# Minibinder mutations against a Chloroflexota biotin carboxyl carrier protein

Target, the biotin carboxyl carrier protein subunit of acetyl-CoA carboxylase: MRYTYEYNGETYQIDLERNSDGTYSATIGEERYTFAVTTSMNGVQLLRFEDGRQVLAHSARDGEQRFIHISGASYTLTVPDTRRKRRGGGGSAGDLSAQMPGQVMDVLVADGEQVSAGQPLVVLEAMKMEIRVAAPADGVVKQVRVQKGDMVERGQLLVSFEAAGI

Starting 71-residue binder: SRVEELRRRFLEEIERAERNGFDVAIVIQEEPPDEAVMEVVLELKKELADKYEVYAYQMGGGNFFEFVRRR

Computed backbone of the complex, before any changes:
Amino acid sequence: MRYTYEYNGETYQIDLERNSDGTYSATIGEERYTFAVTTSMNGVQLLRFEDGRQVLAHSARDGEQRFIHISGASYTLTVPDTRRKRRGGGGSAGDLSAQMPGQVMDVLVADGEQVSAGQPLVVLEAMKMEIRVAAPADGVVKQVRVQKGDMVERGQLLVSFEAAGI
Amino acid sequence: SRVEELRRRFLEEIERAERNGFDVAIVIQEEPPDEAVMEVVLELKKELADKYEVYAYQMGGGNFFEFVRRR
């Protein structure tokens, strides 16, 4: 799929394709990038690259302009409105494990439920704050392993998840 | 100090988002947040409560904090 953006008076063509594992490959000129993409409920996108870097991008729209914020920098792009294929991403067991000790405050999904990237699945309380554990990609909840009130430890798996292949 | 550095970084990201017309400021932590990060987030949540709602997420092995402008 080909996209065209204008930035600083220059035009960029991006060839984007979805790989069989649900990741994306973007070709810009002779440069090729492979990454997984997930989207939060507020339209923020998390990109995970093959080298393990994670980049969080948020955007705002005003007509044909896109305001993109990445890693402390802001960009203004001009784009036509384009609908795109459903995005998938790679999920690992670590994506849905507790990163610190805490307590399950709520469970927002059930076994077998279809979910969207960025959708909160479990709410933990840790270090005096509620932390929303979000789906890393579109996919299906295979098994919820915790219930409200449970104490969890660092590294404890909260939800088994299968990313969509489409 | 580390707390002072983190606080300045968070405020810079929030201010940058406001200047550019964003309704949401995102501050990314590529590592699990430690006590210093959580102290700064809780302080700013309290200080900015009239203007922002603050959410914490664990996603894709990383963490981020959303400062969402109240309407």
């Amino acid at each position: 799929m080909r996209y065209t953006y204008e930035y600083n008076g220059e035009t960029y063509q991006i060839d984007l394709e979805r790989n069989s594992d649900g990741t994306y490959s973007a070709t810009i000129g002779e440069e090729r990038y492979t990454f997984a993409v997930t989207t939060s409920m507020n339209g923020v996108q998390l990109l995970r690259f093959e080298d393990g870097r994670q980049v969080l991008a948020h955007s705002a729209r005003d007509g044909e302009q896109r305001f993109i914020h990445i890693s402390g920098a802001s960009y203004t792009l001009t784009v036509p409105d384009t609908r795109r294929k459903r995005r998938g991403g790679g999920g690992s067991a670590g994506d849905l494990s507790a990163q610190m000790p805490g307590q399950v405050m709520d469970v927002l999904v059930a076994d077998g439920e279809q979910v969207s990237a960025g959708q909160p699945l479990v709410v933990l309380e840790a270090m005096k704050m509620e932390i929303r554990v979000a789906a890393p990609a579109d996919g299906v909840v295979k098994q919820v392993r915790v219930q409200k009130g449970d104490m969890v430890e660092r590294g404890q798996l909260l939800v088994s998840f299968e990313a969509a292949g489409i | 100090s580390r707390v002072e550095e983190l606080r300045r970084r968070f405020l810079e990201e929030i201010e940058r988002a406001e200047r550019n017309g964003f309704d949401v400021a995102i501050v990314i932590q590529e590592e699990p947040p430690d006590e210093a990060v959580m102290e700064v987030v809780l302080e700013l949540k309290k200080e900015l409560a009239d203007k922002y709602e603050v959410y914490a997420y664990q996603m894709g092995g990383g963490n981020f904090f959303e400062f969402v402008r109240r309407r």

The binder's second strand pairs with the target's strand at Arg132 and Ala134. Its second helix covers target Met127 to Met129, nearby loops meet target Gln99 and Met100, and its first and third strands touch target Leu56. All structures and binding changes here are computational predictions, not observations.

## Trial 1: I26L, A56V, F64Y, E66D

These four strand mutations lower predicted binding relative to the running best, the starting design. Binder Ile26 and Phe64 originally rest on target Leu56, Ala56 fits against target Met129 and Ile131, and Glu66 has no steady partner. Branched valine may crowd the strand pairing, but the variant cannot be placed reliably.

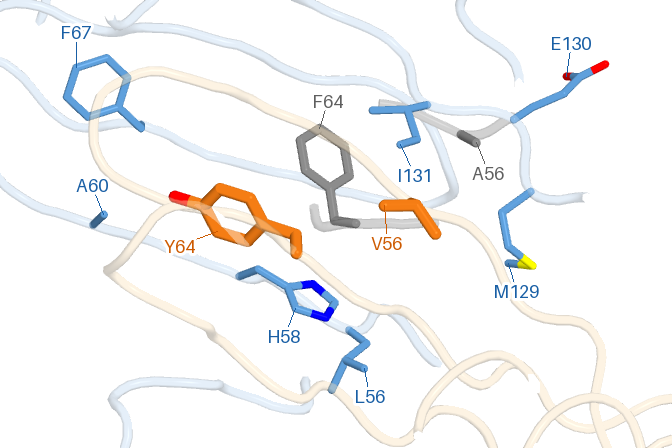
A56V and F64Y near target Leu56, Met129 and Ile131, with old side chains gray, new ones orange and target residues blue. In every panel, a dashed line is a polar contact in that particular model; the description keeps to bonds found in a majority of the models.

## Trial 2: Y57W

In silico, the Y57W variant's affinity is on par with the running best. On the second strand, tyrosine hydrogen-bonds to target Arg132 and lies against it. Tryptophan loses that bond but adds packing with target Pro120 and Ala134 in a shifted pose. The effects plausibly cancel, and Tyr57 stays.

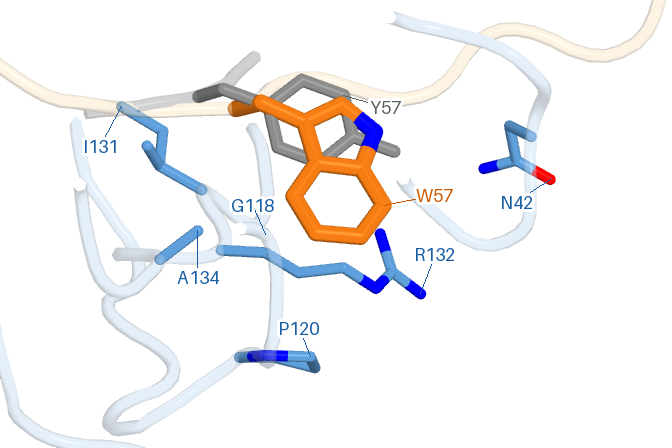
Y57W with target Pro120, Arg132 and Ala134.

## Trial 3: P32S, E35L, L42I, Q58K

With these mutations, the binder is predicted to fall far short of the running best. Its loop residue Pro32 originally touches target Gln99, while second-helix Glu35 and Leu42 cover target Met127 to Met129. Second-strand Gln58 hydrogen-bonds to the target's Ser97 backbone, a fit that longer, charged lysine may not reproduce. No dependable pose emerges.

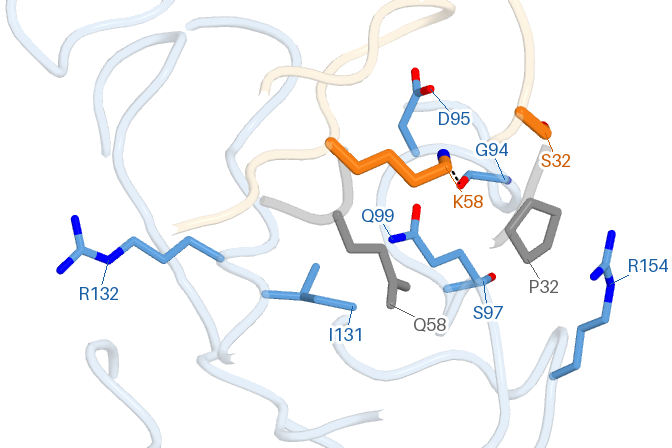
Q58K and P32S near target Ser97, Gln99 and Arg132.

## Trial 4: E13F, F22L, Q58M, F64W

If the binder acquires this set, the complex is expected to be less stable. Its first-helix Glu13 and loop Phe22 have no steady contacts to lose. Met58, however, lacks glutamine's hydrogen-bonding amide, and Trp64 adds bulk where phenylalanine meets target Leu56. Either could matter, but the binding geometry is unresolved.

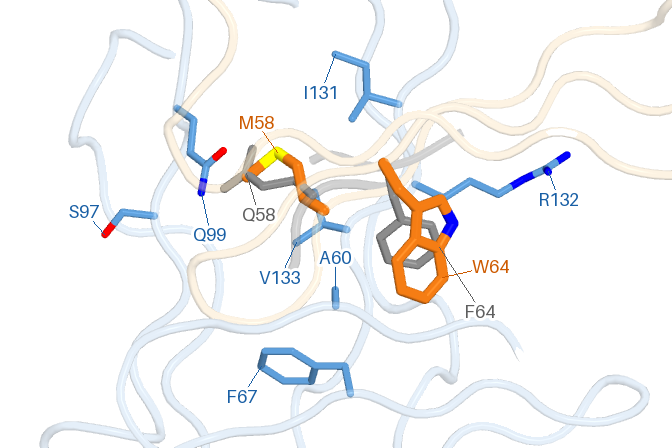
Q58M and F64W near target Phe67, Ser97 and Gln99.

## Trial 5: Y57Q, G60W

Checked in silico, this pair looks like a large downgrade. Y57Q removes the ring lying against target Arg132. G60W puts the largest side chain into a binder loop that just brushes target Asp95 and Pro136. Lost packing and reduced loop flexibility are both possible causes, with no trustworthy pose to distinguish them.

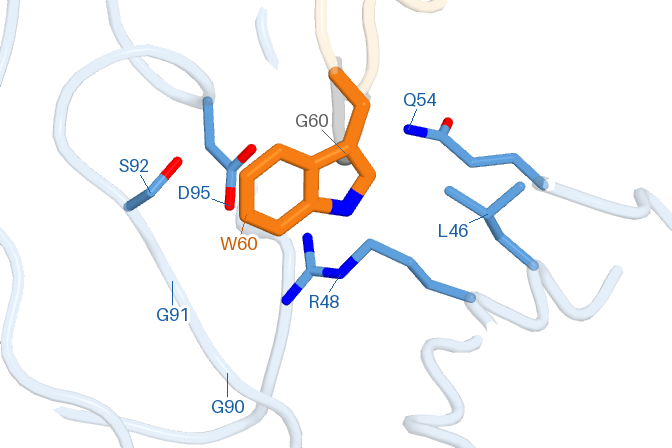
G60W laid onto the earlier design's pose, near target Gly91, Ser92 and Asp95.

## Trial 6: F22W, D34Y, E35N, Y55S

The binder with these mutations should bind less avidly than the running best, according to the model. Its loop positions 22 and 34 originally contribute little contact, whereas Glu35 rests on target Met127 and second-strand Tyr55 on target Arg132. Shortening those side chains may strip away packing, although the variant's placement is uncertain.

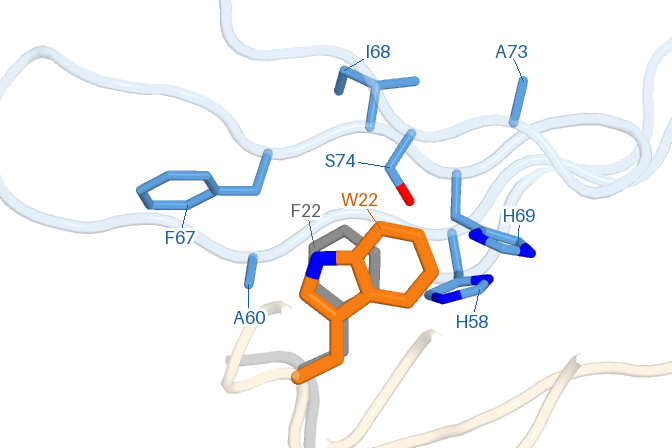
F22W laid onto the earlier design's pose, near target His58, Phe67 and His69.

## Trial 7: F22R, I28L, E35D, Q58R

This set brings predicted binding far below the running best. It charges the binder's noncontacting loop position 22, reshapes first-strand Ile28 beside target Leu56 and shortens Glu35 beside target Met127. Arginine may also be too bulky for the space Gln58 occupies by target Gln99 and Val133. The model finds no convincing arrangement.

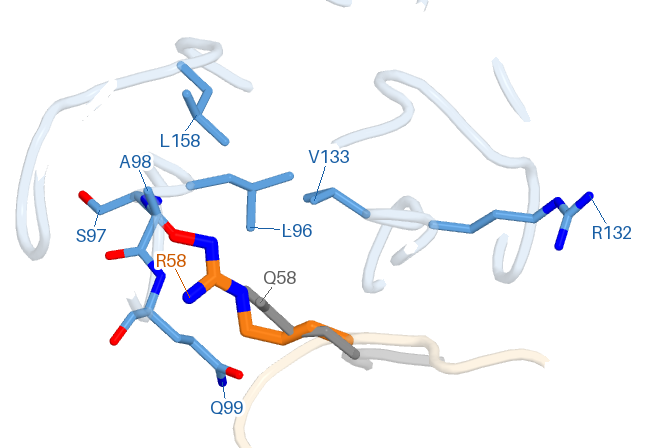
Q58R with target Ser97, Gln99 and Val133.

## Trial 8: P32L, Q58N

In silico, this variant's affinity declines sharply relative to the running best. Leucine replaces the rigid loop proline next to target Gln99. Asparagine retains an amide but is one carbon shorter than glutamine, perhaps too short to reach target Ser97. The pose is too uncertain to check this.

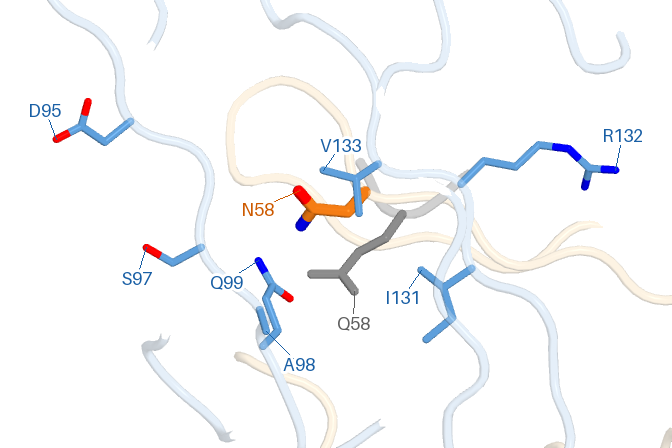
Q58N with target Ser97, Gln99 and Arg132.

## Trial 9: F22L, I28E, M38A, M59Q

With these mutations, the binder is predicted to outbind the running best, and all four carry forward. In a shifted pose, its loop residue Leu22 newly meets target Gln54 and Leu56, while Glu28 leaves Leu56 and grazes target Thr38. Second-helix Ala38 keeps target Met129 but releases Met127. Second-strand Gln59 keeps target Ala134, leaves Gly118 and hydrogen-bonds to the Ala135 backbone, which methionine's side chain does not.

Binder Glu13 also gains a salt bridge to target Arg48, and binder Ile26 moves from target Leu56 to Thr38. The new polar contacts may contribute, but no mutation is isolated.

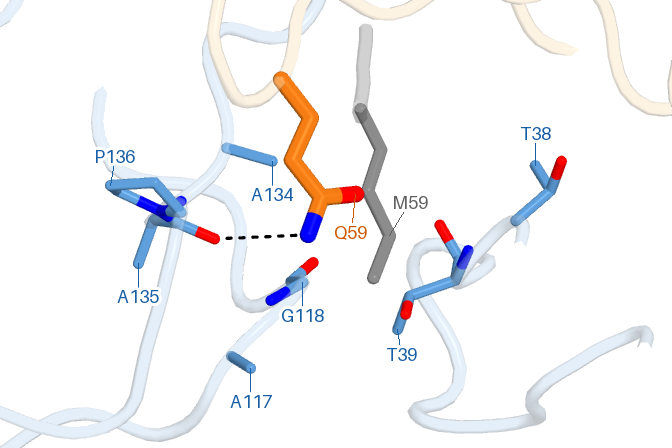
M59Q with target Gly118, Ala134 and Ala135.

## Trial 10: A56R, Y57S, Q58N, F64L

If the binder acquires these mutations, the modelled complex will be much less stable. Three consecutive changes fall in the strand that pairs with target Arg132 and Ala134, adding bulk and charge at 56, removing the ring at 57 and shortening 58. F64L alters a side chain now beside target Thr38. Disturbed pairing is plausible, though no reliable pose shows it.

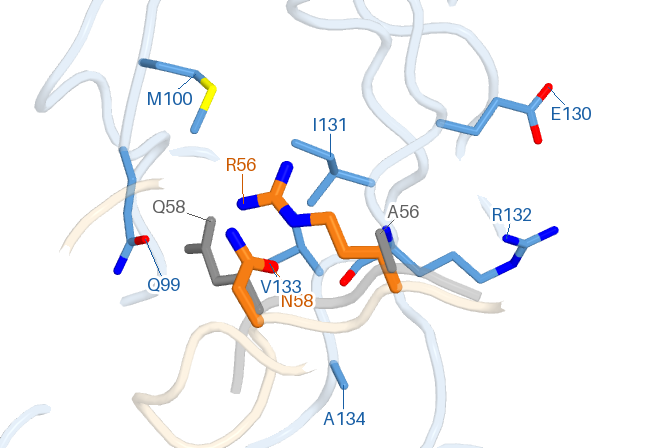
Q58N and A56R laid onto the earlier design's pose, near target Gln99, Ile131 and Arg132.

## Trial 11: N63F

Checked in silico, N63F looks like an upgrade, and it joins the running best. On the third strand, asparagine hydrogen-bonds to target Gln99. Phenylalanine instead lies against target Gln99, Met100 and Ile131, suggesting that covering this largely nonpolar patch is worth more than the bond. As the pose adjusts, binder Tyr57 leaves target Thr39 and Ser40 and regains its hydrogen bond to Arg132.

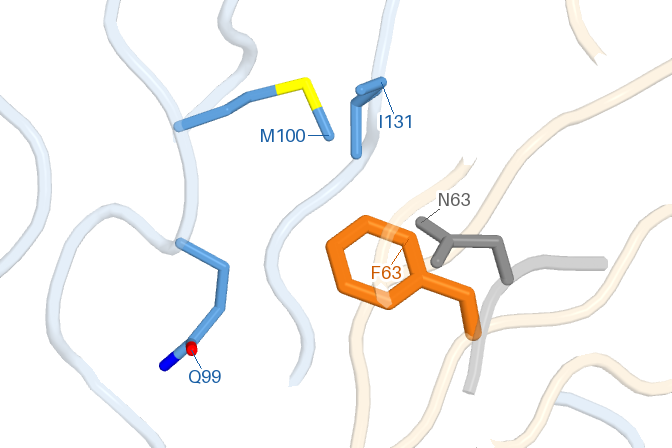
N63F with target Gln99, Met100 and Ile131.

## Trial 12: E28L, A38E, Q59M, F64Y

The binder with this set is predicted to bind far less avidly than the running best. Its Leu28 only skims target Val44, Met59 adds packing with target Pro136, and Tyr64 gains a hydrogen bond to target His69. However, binder positions 38 and 42 both lose target Met129. Charged Glu38 may suit this methionine-rich surface poorly.

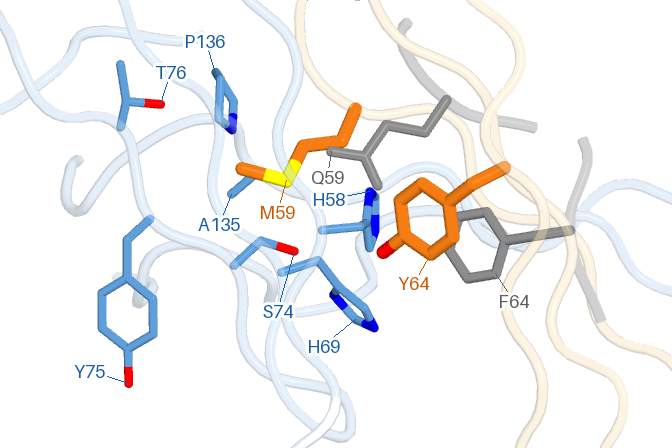
Q59M and F64Y near target His69, Ala135 and Pro136.

## Trial 13: E13D, R16W, D34Y, E35D

These mutations reduce predicted binding steeply from the running best. The binder's first helix gains contacts: Asp13 hydrogen-bonds to target Asn42, and Trp16 spreads over target Thr38 to Ser40, Leu46 and Leu56. Yet binder positions 34 and 35 leave target Met127, Pro33 and Ala38 leave Met129, and Gln58 loses its backbone bond to Ala134. The shifted pose seems to gain peripheral contacts at the expense of central ones.

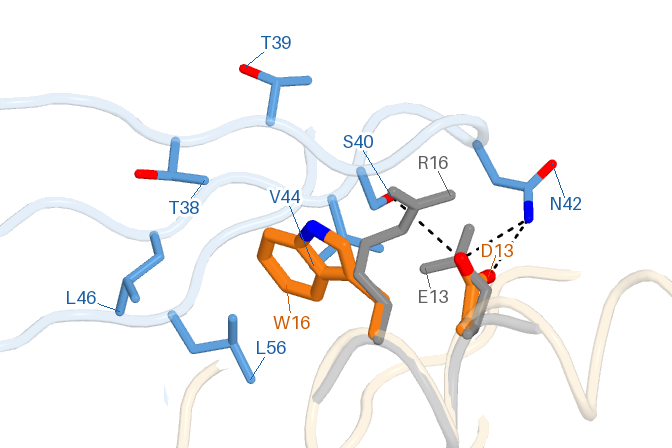
R16W and E13D with the old binder laid onto the new pose, near target Thr38, Asn42 and Leu46.

## Trial 14: P33M, E35V, G60N, F64S

In silico, this variant's affinity declines relative to the running best. The binder's loop residue Met33 adds target Met100 to the existing Met129 contact, but Val35 hardly reaches target Met127, and Asn60 and Ser64 have no steady partners. Binder Ala38 and Phe65 both slip off Met129, which may outweigh the gain.

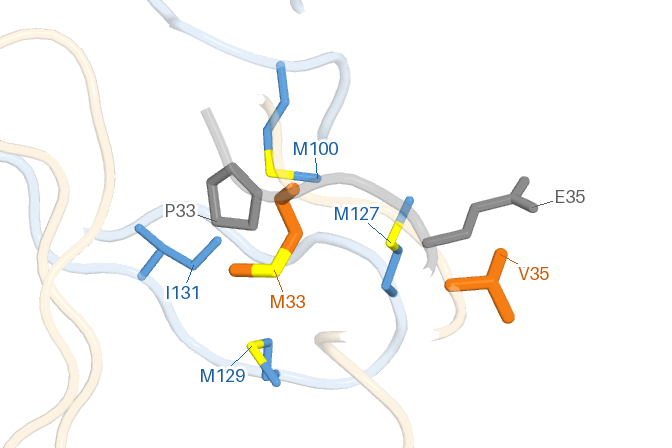
P33M and E35V with target Met100, Met127 and Met129.

## Trial 15: N20Q, E31P

With this pair, the binder is predicted to outbind the running best, and both mutations are kept. First-helix position 20 has no steady contact before or after, and Pro31 only brushes target Gln99. Binder Pro33 moves from target Met129 to Met127, and binder Gly62 gains a backbone hydrogen bond to Gln99. Proline may stiffen its loop favorably, but direct contacts explain little.

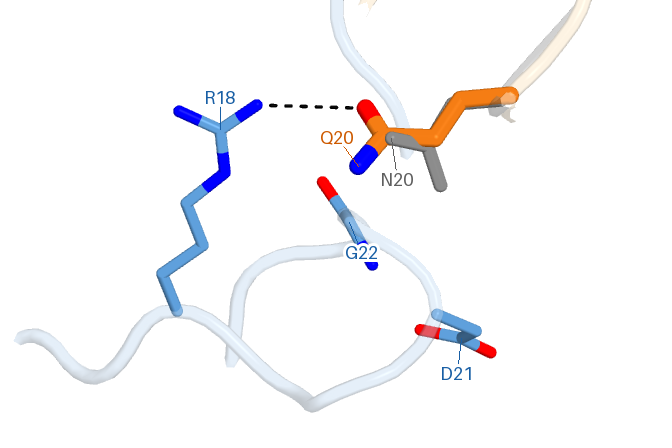
N20Q with the old binder laid onto the new pose, near target Arg18, Asp21 and Gly22.

## Trial 16: Q20M, L22T, A38I, F63Q

If the binder acquires this set, the complex is expected to be far less stable. Its positions 20 and 22 have little contact beforehand. Ile38 adds branched bulk beside target Met127, and polar Gln63 replaces the ring on target Ile131. Losing that nonpolar cover is one possible cause, but the variant cannot be docked with confidence.

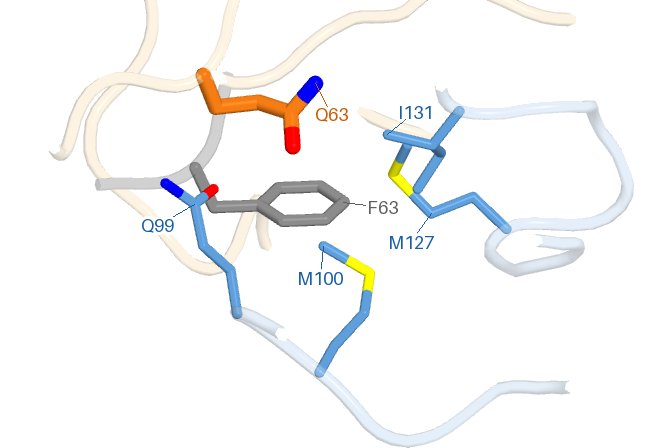
F63Q with target Gln99, Met100 and Ile131.

## Trial 17: E13D, A38E, L42Y, F63I

Checked in silico, this set looks like a major downgrade. Binder Asp13 remains unengaged and Glu38 still touches target Met127. Tyr42 keeps target Lys128 but loses Met129, while Ile63 leaves target Ile131 for Gln99 and Met100. The binder's Gly61 and Gly62 also lose backbone bonds to target Asp95 and Gln99. Hydrophobicity alone may not suffice at 63, though the other mutations confound this.

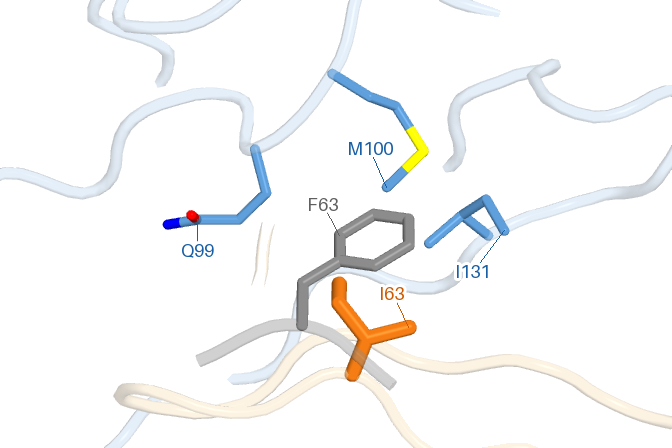
F63I with target Gln99, Met100 and Ile131.

## Trial 18: R16N, V41G, Y55W, V68R

The binder with these mutations is predicted to bind more avidly than the running best, and all are retained. Its previously unengaged position 16 now hydrogen-bonds to the target's Gly52 backbone. Trp55 preserves aromatic packing on target Arg132, second-helix Gly41 gives up target Met129, and third-strand Arg68 grazes target Ser40.

In the shifted pose, binder Glu13 forms a salt bridge with target Arg48, Ile26 meets target Leu46, and Glu28 hydrogen-bonds to target Thr38. This broader interface may explain the gain, which belongs to the whole set.

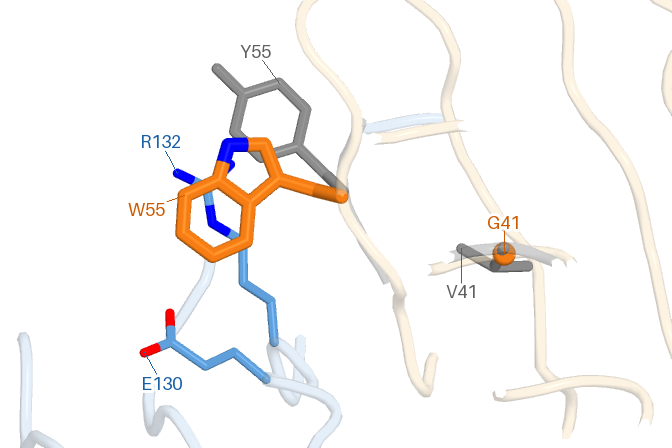
Y55W and V41G with the old binder laid onto the new pose, near target Glu130 and Arg132.

## What the predictions favor

The best design combines trials 9, 11, 15 and 18. It has a confidently modelled interface and is predicted to bind far better than the start.

Final binder: SRVEELRRRFLEEIENAERQGLDVAIVEQEPPPDEAVAEVGLELKKELADKYEVWAYQQGGGFFFEFRRRR

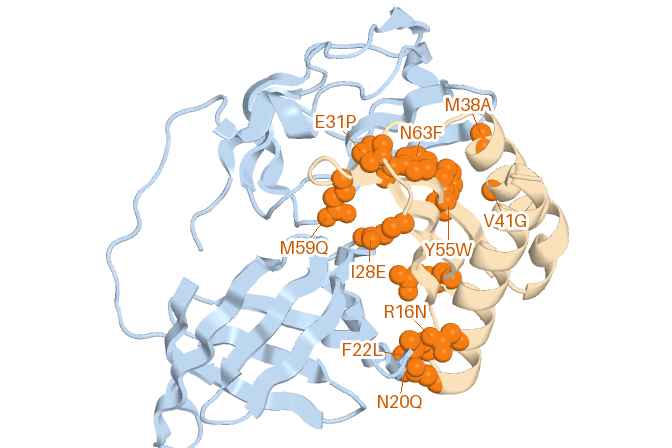
The final complex, with the target pale blue, the binder pale orange and side chains that differ from the start as orange spheres.

The predictions favor an intact strand pairing between binder Ala56 and Gln58 and target Arg132 and Ala134. Position 56 stays small, aromatic rings at 55 and 57 flank the arginine, and the Gln58 amide reaches the target's backbone near Ser97. Every variant replacing Gln58 loses ground, though each carries other mutations.

The target's Met100, Met127, Met129 and Ile131 favor nonpolar cover, supplied by binder Pro32, Pro33, Ala38, Leu42, Phe63 and Phe65. Phenylalanine at 63 is the only gain isolated by a single mutation.

The target's second patch favors mixed chemistry. Aliphatic binder residues at 22, 24 and 26 cover target Leu46 and Leu56. Around them, binder Glu13 pairs with target Arg48, amides at 16 and 20 bond to the target's backbone near Gly52, and Glu28 bonds to target Thr38.

On evidence mostly from combined mutations, the predictions disfavor glutamate at 38, replacement of Leu42, loss of the rings at 55, 57 or 63, and bulky additions that win peripheral contacts while loosening the central strand pairing.